Scientist: The target is an ACT domain-containing protein from candidate division MSBL1.

Target sequence: MRARIEMELEDTPGQLVKVLKPVSRYGANIQNVVHKREEMTPLGRVPVTVIFEVKQEGRLQKILDEVKEAGAKITRVGEEEAAVRAVVLLVGDIIGTDVRDSLDRINSIKGAKVSDLNLAIGESDEEHSARVIIWATDKEKLQSAVLKLKEIAEEKNLLVIDPMG

Starting binder: HFSREELKAQLAYIAKKLAKEAGKHLKKNGKDVKKFEKRIKELFQALIKAALEGKIDEVFEKILRNAEKISSAVRRFAKIFYQQVQLFLDQ

Computed backbone of the complex, before any changes:
Amino acid sequence: MRARIEMELEDTPGQLVKVLKPVSRYGANIQNVVHKREEMTPLGRVPVTVIFEVKQEGRLQKILDEVKEAGAKITRVGEEEAAVRAVVLLVGDIIGTDVRDSLDRINSIKGAKVSDLNLAIGESDEEHSARVIIWATDKEKLQSAVLKLKEIAEEKNLLVIDPMG
Amino acid sequence: HFSREELKAQLAYIAKKLAKEAGKHLKKNGKDVKKFEKRIKELFQALIKAALEGKIDEVFEKILRNAEKISSAVRRFAKIFYQQVQLFLDQ
Repeated sequence: MRARIEMELEDTPGQLVKVLKPVSRYGANIQNVVHKREEMTPLGRVPVTVIFEVKQEGRLQKILDEVKEAGAKITRVGEEEAAVRAVVLLVGDIIGTDVRDSLDRINSIKGAKVSDLNLAIGESDEEHSARVIIWATDKEKLQSAVLKLKEIAEEKNLLVIDPMG
Repeated sequence: HFSREELKAQLAYIAKKLAKEAGKHLKKNGKDVKKFEKRIKELFQALIKAALEGKIDEVFEKILRNAEKISSAVRRFAKIFYQQVQLFLDQ
């Protein structure tokens, strides 16, 4: 899993190394460290964000405990997932079949959203074309969102051109 | 933010899908799809080339007239291809 820890440290050079040691010791791959001295708190603590991968889920709690014992005030813990995207193309009466309903239903899927919608409408008697870009936190959620869009398109009698690949 | 190679691949994919849909409509209307297969392929290849060269507006009406000579379904899917190109060129 890819973890994101937000914390506050004392403003001393050794503190950053001290709190990063537990992360490395448990075999986590540190991917990013953001140390914002210019955003120091009123109590003189420096905000730090660490992003790392850990192979074993149970090790995350041990890392958090030892980071805290090393003197960090942990302010947030979350997962950091790589985003994936798909391009889905639609043809038909997109405006007349309520495009907002379609967007809202996709956006209700946790970890997925429509990141971009582009329409080519033409004249009143012409079919509409749409390019829908779906963003998701992982490939499984992306596939679920694409499948949902295809179901919505079938209900609305829209032609779907599937994502490439 | 499509590279030329990415755009070419995407347009080729769209053309393949729309040519397949045109073929389904020809078959549904009792027409021999293989009889027109080469002409349909050449028509969509011309659309792809024109799109990649930024000249699709210049040649589109001529291509639509040629598509209609094959069938109204081929004309319909050529128009759809044009609309799909517009969605990618707005980048």

Colleague: Every structure and effect on binding discussed here comes from computation, not experiment.

Scientist: What happens when the binder has methionine in place of Glu37, lysine in place of Arg75 and threonine in place of Gln83?

Colleague: It is a poorer predicted binder, so the starting design stays. Gln83, on binder helix 4, hydrogen-bonds to the target's Ser129 and Glu127 backbone. Threonine still touches Ser129 but loses those bonds, probably for lack of reach. The other mutated positions make no lasting target contact.

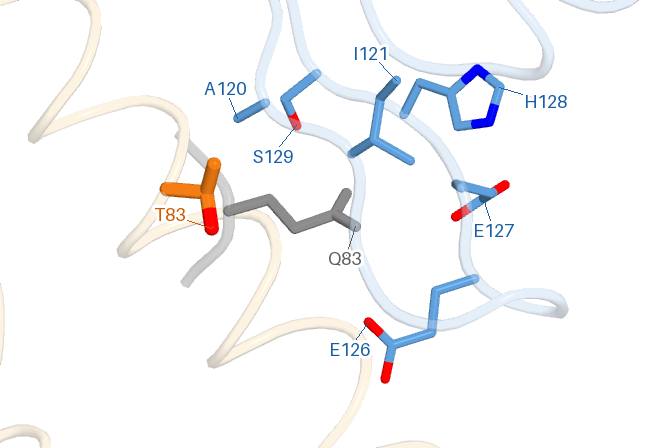
Threonine in place of Gln83 near Glu127 and Ser129, with the old side chain gray, the new one orange and target residues blue. These views use one predicted model apiece and draw its polar contacts as dashes; the description keeps to bonds found in a majority of the models.

Scientist: What about leucine in place of Ala9, methionine in place of Arg76 and tyrosine in place of Leu87?

Colleague: That gives a much poorer predicted binder. Leu87, also on helix 4, nestles against target strand residues 118–120 and 129–131, and forms backbone hydrogen bonds. Tyrosine, perhaps too bulky, lies against the target's Arg131 and Ile133 instead, and the binder shifts. Uncharged Met76 also gives up a salt bridge to target Glu127, while position 9 still touches target Met164.

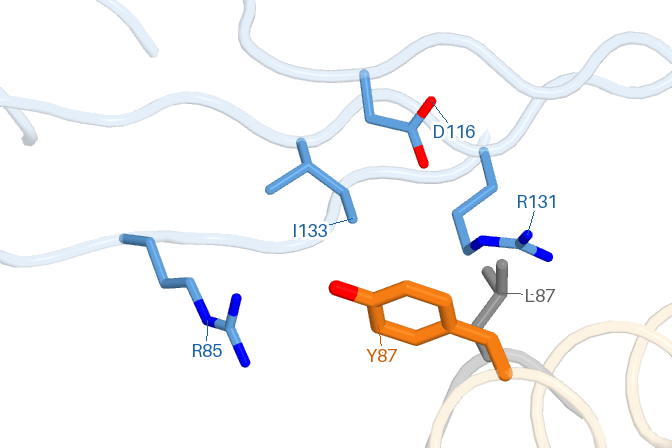
Tyrosine in place of Leu87 near target Arg131 and Ile133, with the old binder overlaid on the new pose.

Scientist: And leucine in place of Ile14, alanine in place of Leu87 and leucine in place of Phe88?

Colleague: The result is a far poorer predicted binder, sitting in a shifted position. Ala87 only grazes target Ala120, presumably too small to fill leucine's space. Leu14, on helix 1, hardly reaches target Leu89, and Leu88 loses it altogether, so hydrophobic packing thins in several places.

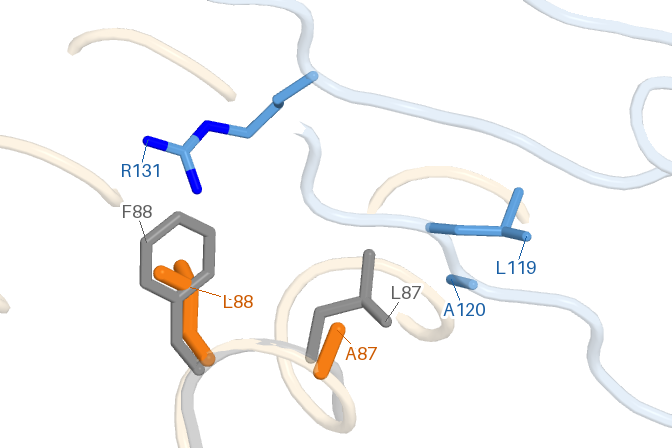
Alanine in place of Leu87 and leucine in place of Phe88 near target Ala120 and Arg131, with the poses overlaid.

Scientist: How does the design fare with lysine in place of Leu18, threonine in place of Leu87 and threonine in place of Asp90?

Colleague: It is a much poorer predicted binder, with no reliable placement on the target. Leu18 originally rests against target Ile161, whereas Asp90 only brushes target Asn118. Replacing the leucines with charged and polar side chains plausibly weakens hydrophobic packing on both helices.

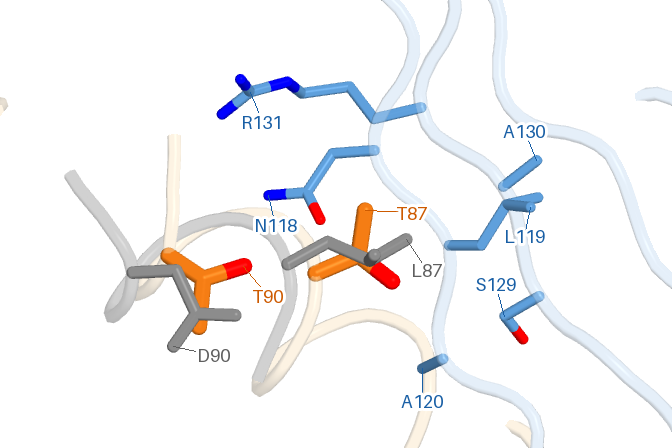
Threonine in place of Leu87 and Asp90, overlaid on the earlier pose near target Asn118 and Arg131.

Scientist: Suppose we take aspartate in place of Leu18, histidine in place of Lys79 and phenylalanine in place of Leu87?

Colleague: This too is a far poorer predicted binder, and its position is uncertain. Aspartate would put a charge beside target Ile161, and mostly neutral histidine is unlikely to match Lys79's salt bridge to target Glu126. Phenylalanine is hydrophobic but may be the wrong shape for Leu87's niche.

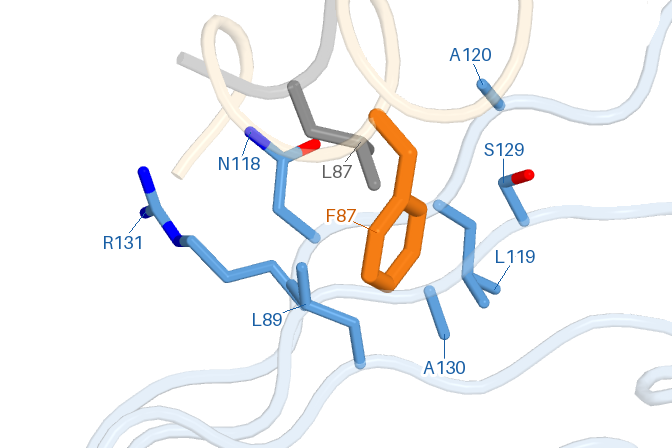
Phenylalanine in place of Leu87, overlaid on the earlier pose near target Ala120 and Arg131.

Scientist: What comes of alanine in place of Gln10, tyrosine in place of Glu21 and asparagine in place of Asp90?

Colleague: A better predicted binder, which becomes the best design so far. Glu21, on helix 1, touches target Leu159. Tyrosine keeps that contact, extends to the target's Val91 and Glu127, and hydrogen-bonds to the latter, so its ring and hydroxyl seem suited to this mixed surface. Asn90 gains a backbone hydrogen bond with target Arg131, while position 10 stays peripheral. The binder also shifts, so no single mutation earns the credit.

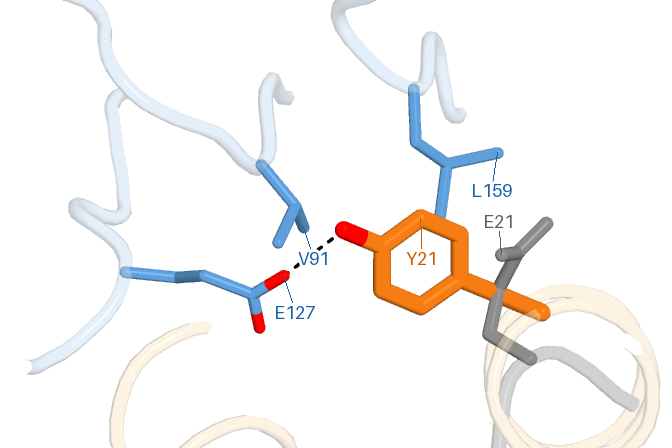
Tyrosine in place of Glu21 near target Val91, Glu127 and Leu159, with the poses overlaid.

Scientist: Building on that, what about asparagine in place of Tyr13, aspartate in place of Arg76 and glutamate in place of Leu87?

Colleague: The design is a much poorer predicted binder, with no trustworthy arrangement. Aspartate could repel target Glu127, Arg76's salt-bridge partner, and glutamate brings charge where leucine packs closely. Tyr13's ring, which lies along target Ile161 to Pro163, also goes, but its share of the effect is unclear.

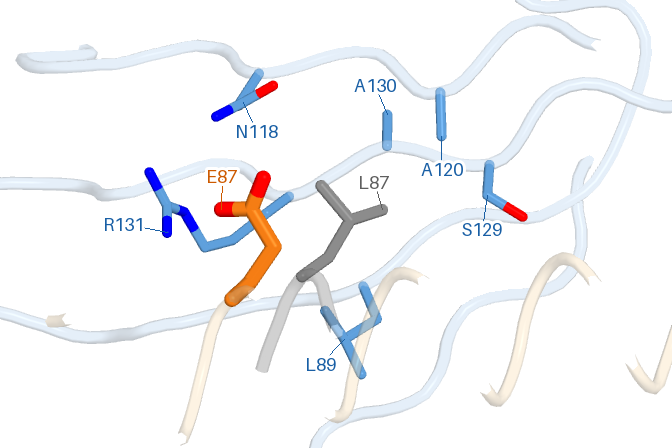
Glutamate in place of Leu87, overlaid on the earlier pose near target Asn118, Ser129 and Arg131.

Scientist: And leucine in place of Ile14, tyrosine in place of Lys79 and methionine in place of Gln84?

Colleague: Together they make a far poorer predicted binder. Leu14 keeps the target's Leu89 and Ile161 but loses Pro163. Tyr79 trades the salt bridge with target Glu126 for contact with Gly122 and Glu123. Met84, on helix 4, exchanges glutamine's hydrogen bonds to the target's Ser129 and Leu90 backbone for packing against Leu89, Val91 and Ile161.

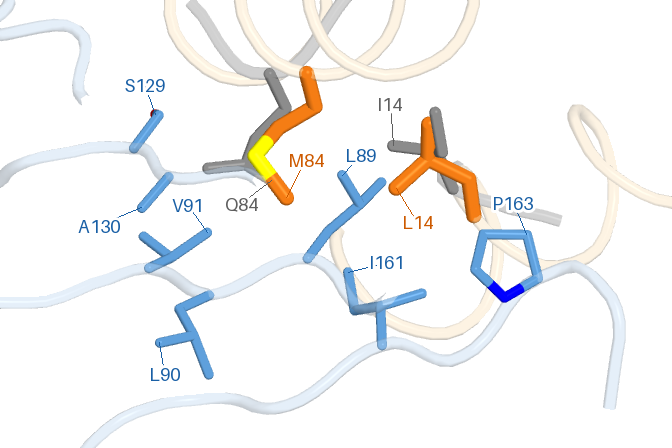
Methionine in place of Gln84 and leucine in place of Ile14 near target Leu89, Val91 and Ile161.

Scientist: What follows from aspartate in place of Ala10, lysine in place of Tyr21 and methionine in place of Gln84?

Colleague: It is a much poorer predicted binder, and where it sits is unresolved. Lysine removes the ring spanning target Val91 and Leu159, aspartate would bring charge near target Pro163 and Met164, and methionine cannot reproduce Gln84's hydrogen bonds. Any of these could contribute.

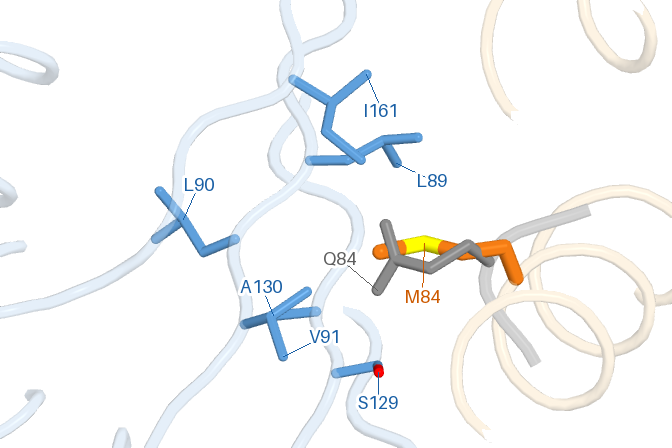
Methionine in place of Gln84 near target Leu89, Val91 and Ser129.

Scientist: How about leucine in place of Ile14, isoleucine in place of Gln83 and serine in place of Gln91?

Colleague: We get a far poorer predicted binder, without a dependable binding position. Isoleucine's side chain cannot supply Gln83's hydrogen bond to target Ser129, and serine may fall short of target Val87 and Arg131, which Gln91 touches. Leucine branches differently from Ile14 and may fit less well against target Leu89.

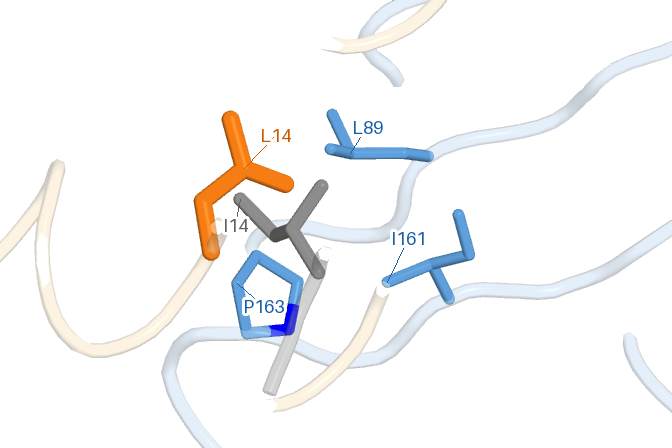
Leucine in place of Ile14 near target Leu89, Ile161 and Pro163.

Scientist: What do valine in place of Lys17, aspartate in place of Tyr21 and arginine in place of Lys79 do?

Colleague: They yield a poorer predicted binder. Asp21 retains target Leu159 but loses Val91 and the hydrogen bond to Glu127, and Arg79 lacks lysine's salt bridge to target Glu126. Val17 keeps target Ile161 and adds Leu159, apparently not enough to compensate.

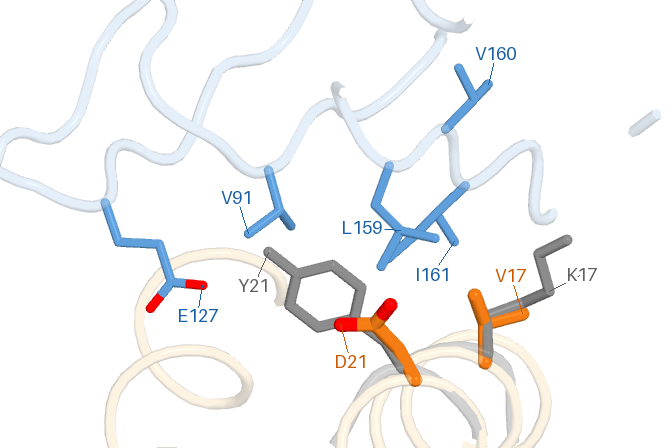
Aspartate in place of Tyr21 and valine in place of Lys17 near target Val91, Leu159 and Ile161.

Scientist: And serine in place of His1, glycine in place of Ala50 and leucine in place of Gln84?

Colleague: This is a better predicted binder and is now the best design so far. Leu84 gives up glutamine's hydrogen bonds and packs against the target's Leu89, Val91 and Ser129. The other mutations make no lasting target contact, so hydrophobic fit at 84 is the likeliest explanation. Methionine there comes with other interface mutations, so the two side chains cannot be compared cleanly.

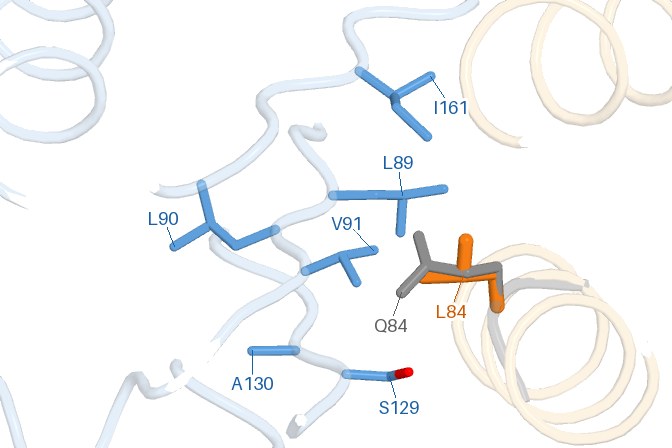
Leucine in place of Gln84 near target Leu89, Val91 and Ser129.

Scientist: What about valine in place of Ile56, lysine in place of Leu64 and histidine in place of Tyr82?

Colleague: It is about as good a predicted binder, so the mutations are not kept. These positions, on helices 3 and 4, have no persistent target contact before or after, which fits the outcome.

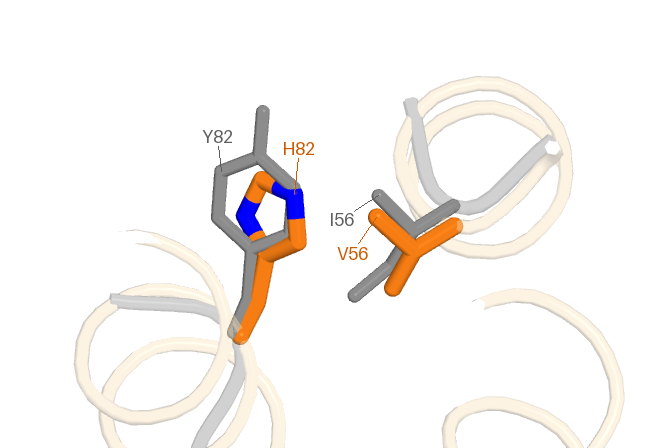
Valine in place of Ile56 and histidine in place of Tyr82, with no target residue close enough to draw.

Scientist: Suppose we use leucine in place of Phe2, asparagine in place of Tyr13 and arginine in place of Lys79?

Colleague: That makes a better predicted binder, which takes over as the best design so far. Asn13 replaces ring packing with hydrogen bonds to the backbone of target Asp162 and Pro163, a suitable role for a small amide. Leu2 keeps target Met164. Arg79 swaps a salt bridge with target Asp125 for contact with Gly122, while binder Arg75 pairs with target Glu123. Asn13 and Arg79 each appear in poorer designs too, so their value may depend on the accompanying mutations.

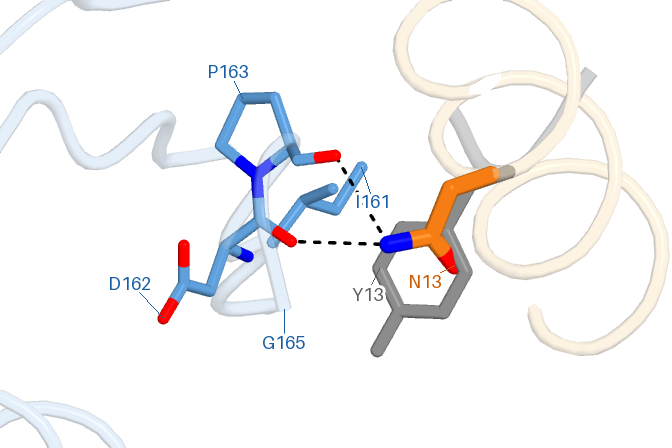
Asparagine in place of Tyr13 near target Asp162 and Pro163.

Scientist: And proline in place of Ile14, tyrosine in place of Arg76 and threonine in place of Gln83?

Colleague: The design is a much poorer predicted binder, and it moves on the target. Pro14 only grazes target Ile161 and may distort helix 1. Thr83 loses the hydrogen bonds to the target's Ser129 and Ile121 backbone. Tyr76 bonds to the backbone of target Gly92 and His128 but forfeits the Glu127 salt bridge.

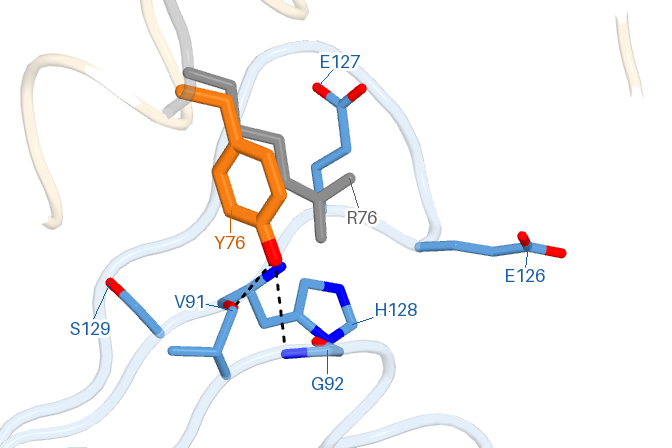
Tyrosine in place of Arg76 near target Gly92, Glu127 and His128, with the poses overlaid.

Scientist: Which design is best overall?

Colleague: The one that adds Leu2, Asn13 and Arg79 to the retained Ser1, Ala10, Tyr21, Gly50, Leu84 and Asn90. It is a far better predicted binder than the start, with a confidently modelled interface.

Final binder: SLSREELKAALANIAKKLAKYAGKHLKKNGKDVKKFEKRIKELFQALIKGALEGKIDEVFEKILRNAEKISSAVRRFARIFYQLVQLFLNQ

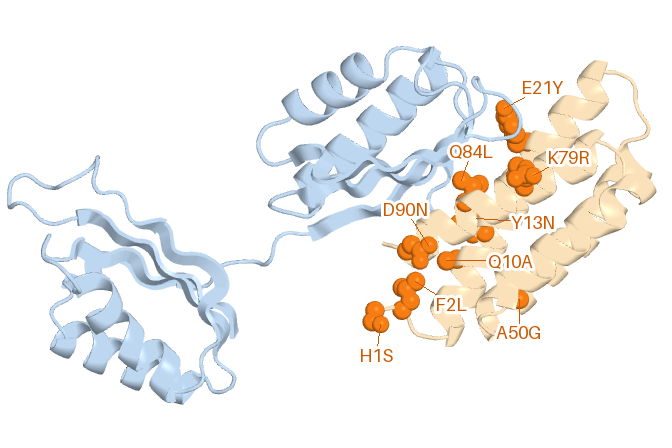
The final complex, with the target pale blue, the binder pale orange and side chains that differ from the start as orange spheres.

Scientist: So what does this target want from a binder?

Colleague: The predictions favor helices 1 and 4 laid against its strands, with hydrophobic Ile14 and Leu84 covering target Leu89, Leu87 fitted between target Asn118 and Arg131, and Tyr21 against target Leu159. Around these, they favor hydrogen-bonding amides, Gln83 at target Ser129 and Asn13 at the 162–163 backbone, and arginines at 75 and 76 facing target Glu123 and Glu127.

Though mutations always come in groups, the predictions argue against smaller, aromatic or polar replacements for Leu87, leucine or proline at 14, charge at 18 or 21, and losing glutamine at 83 or the positive charge at 76.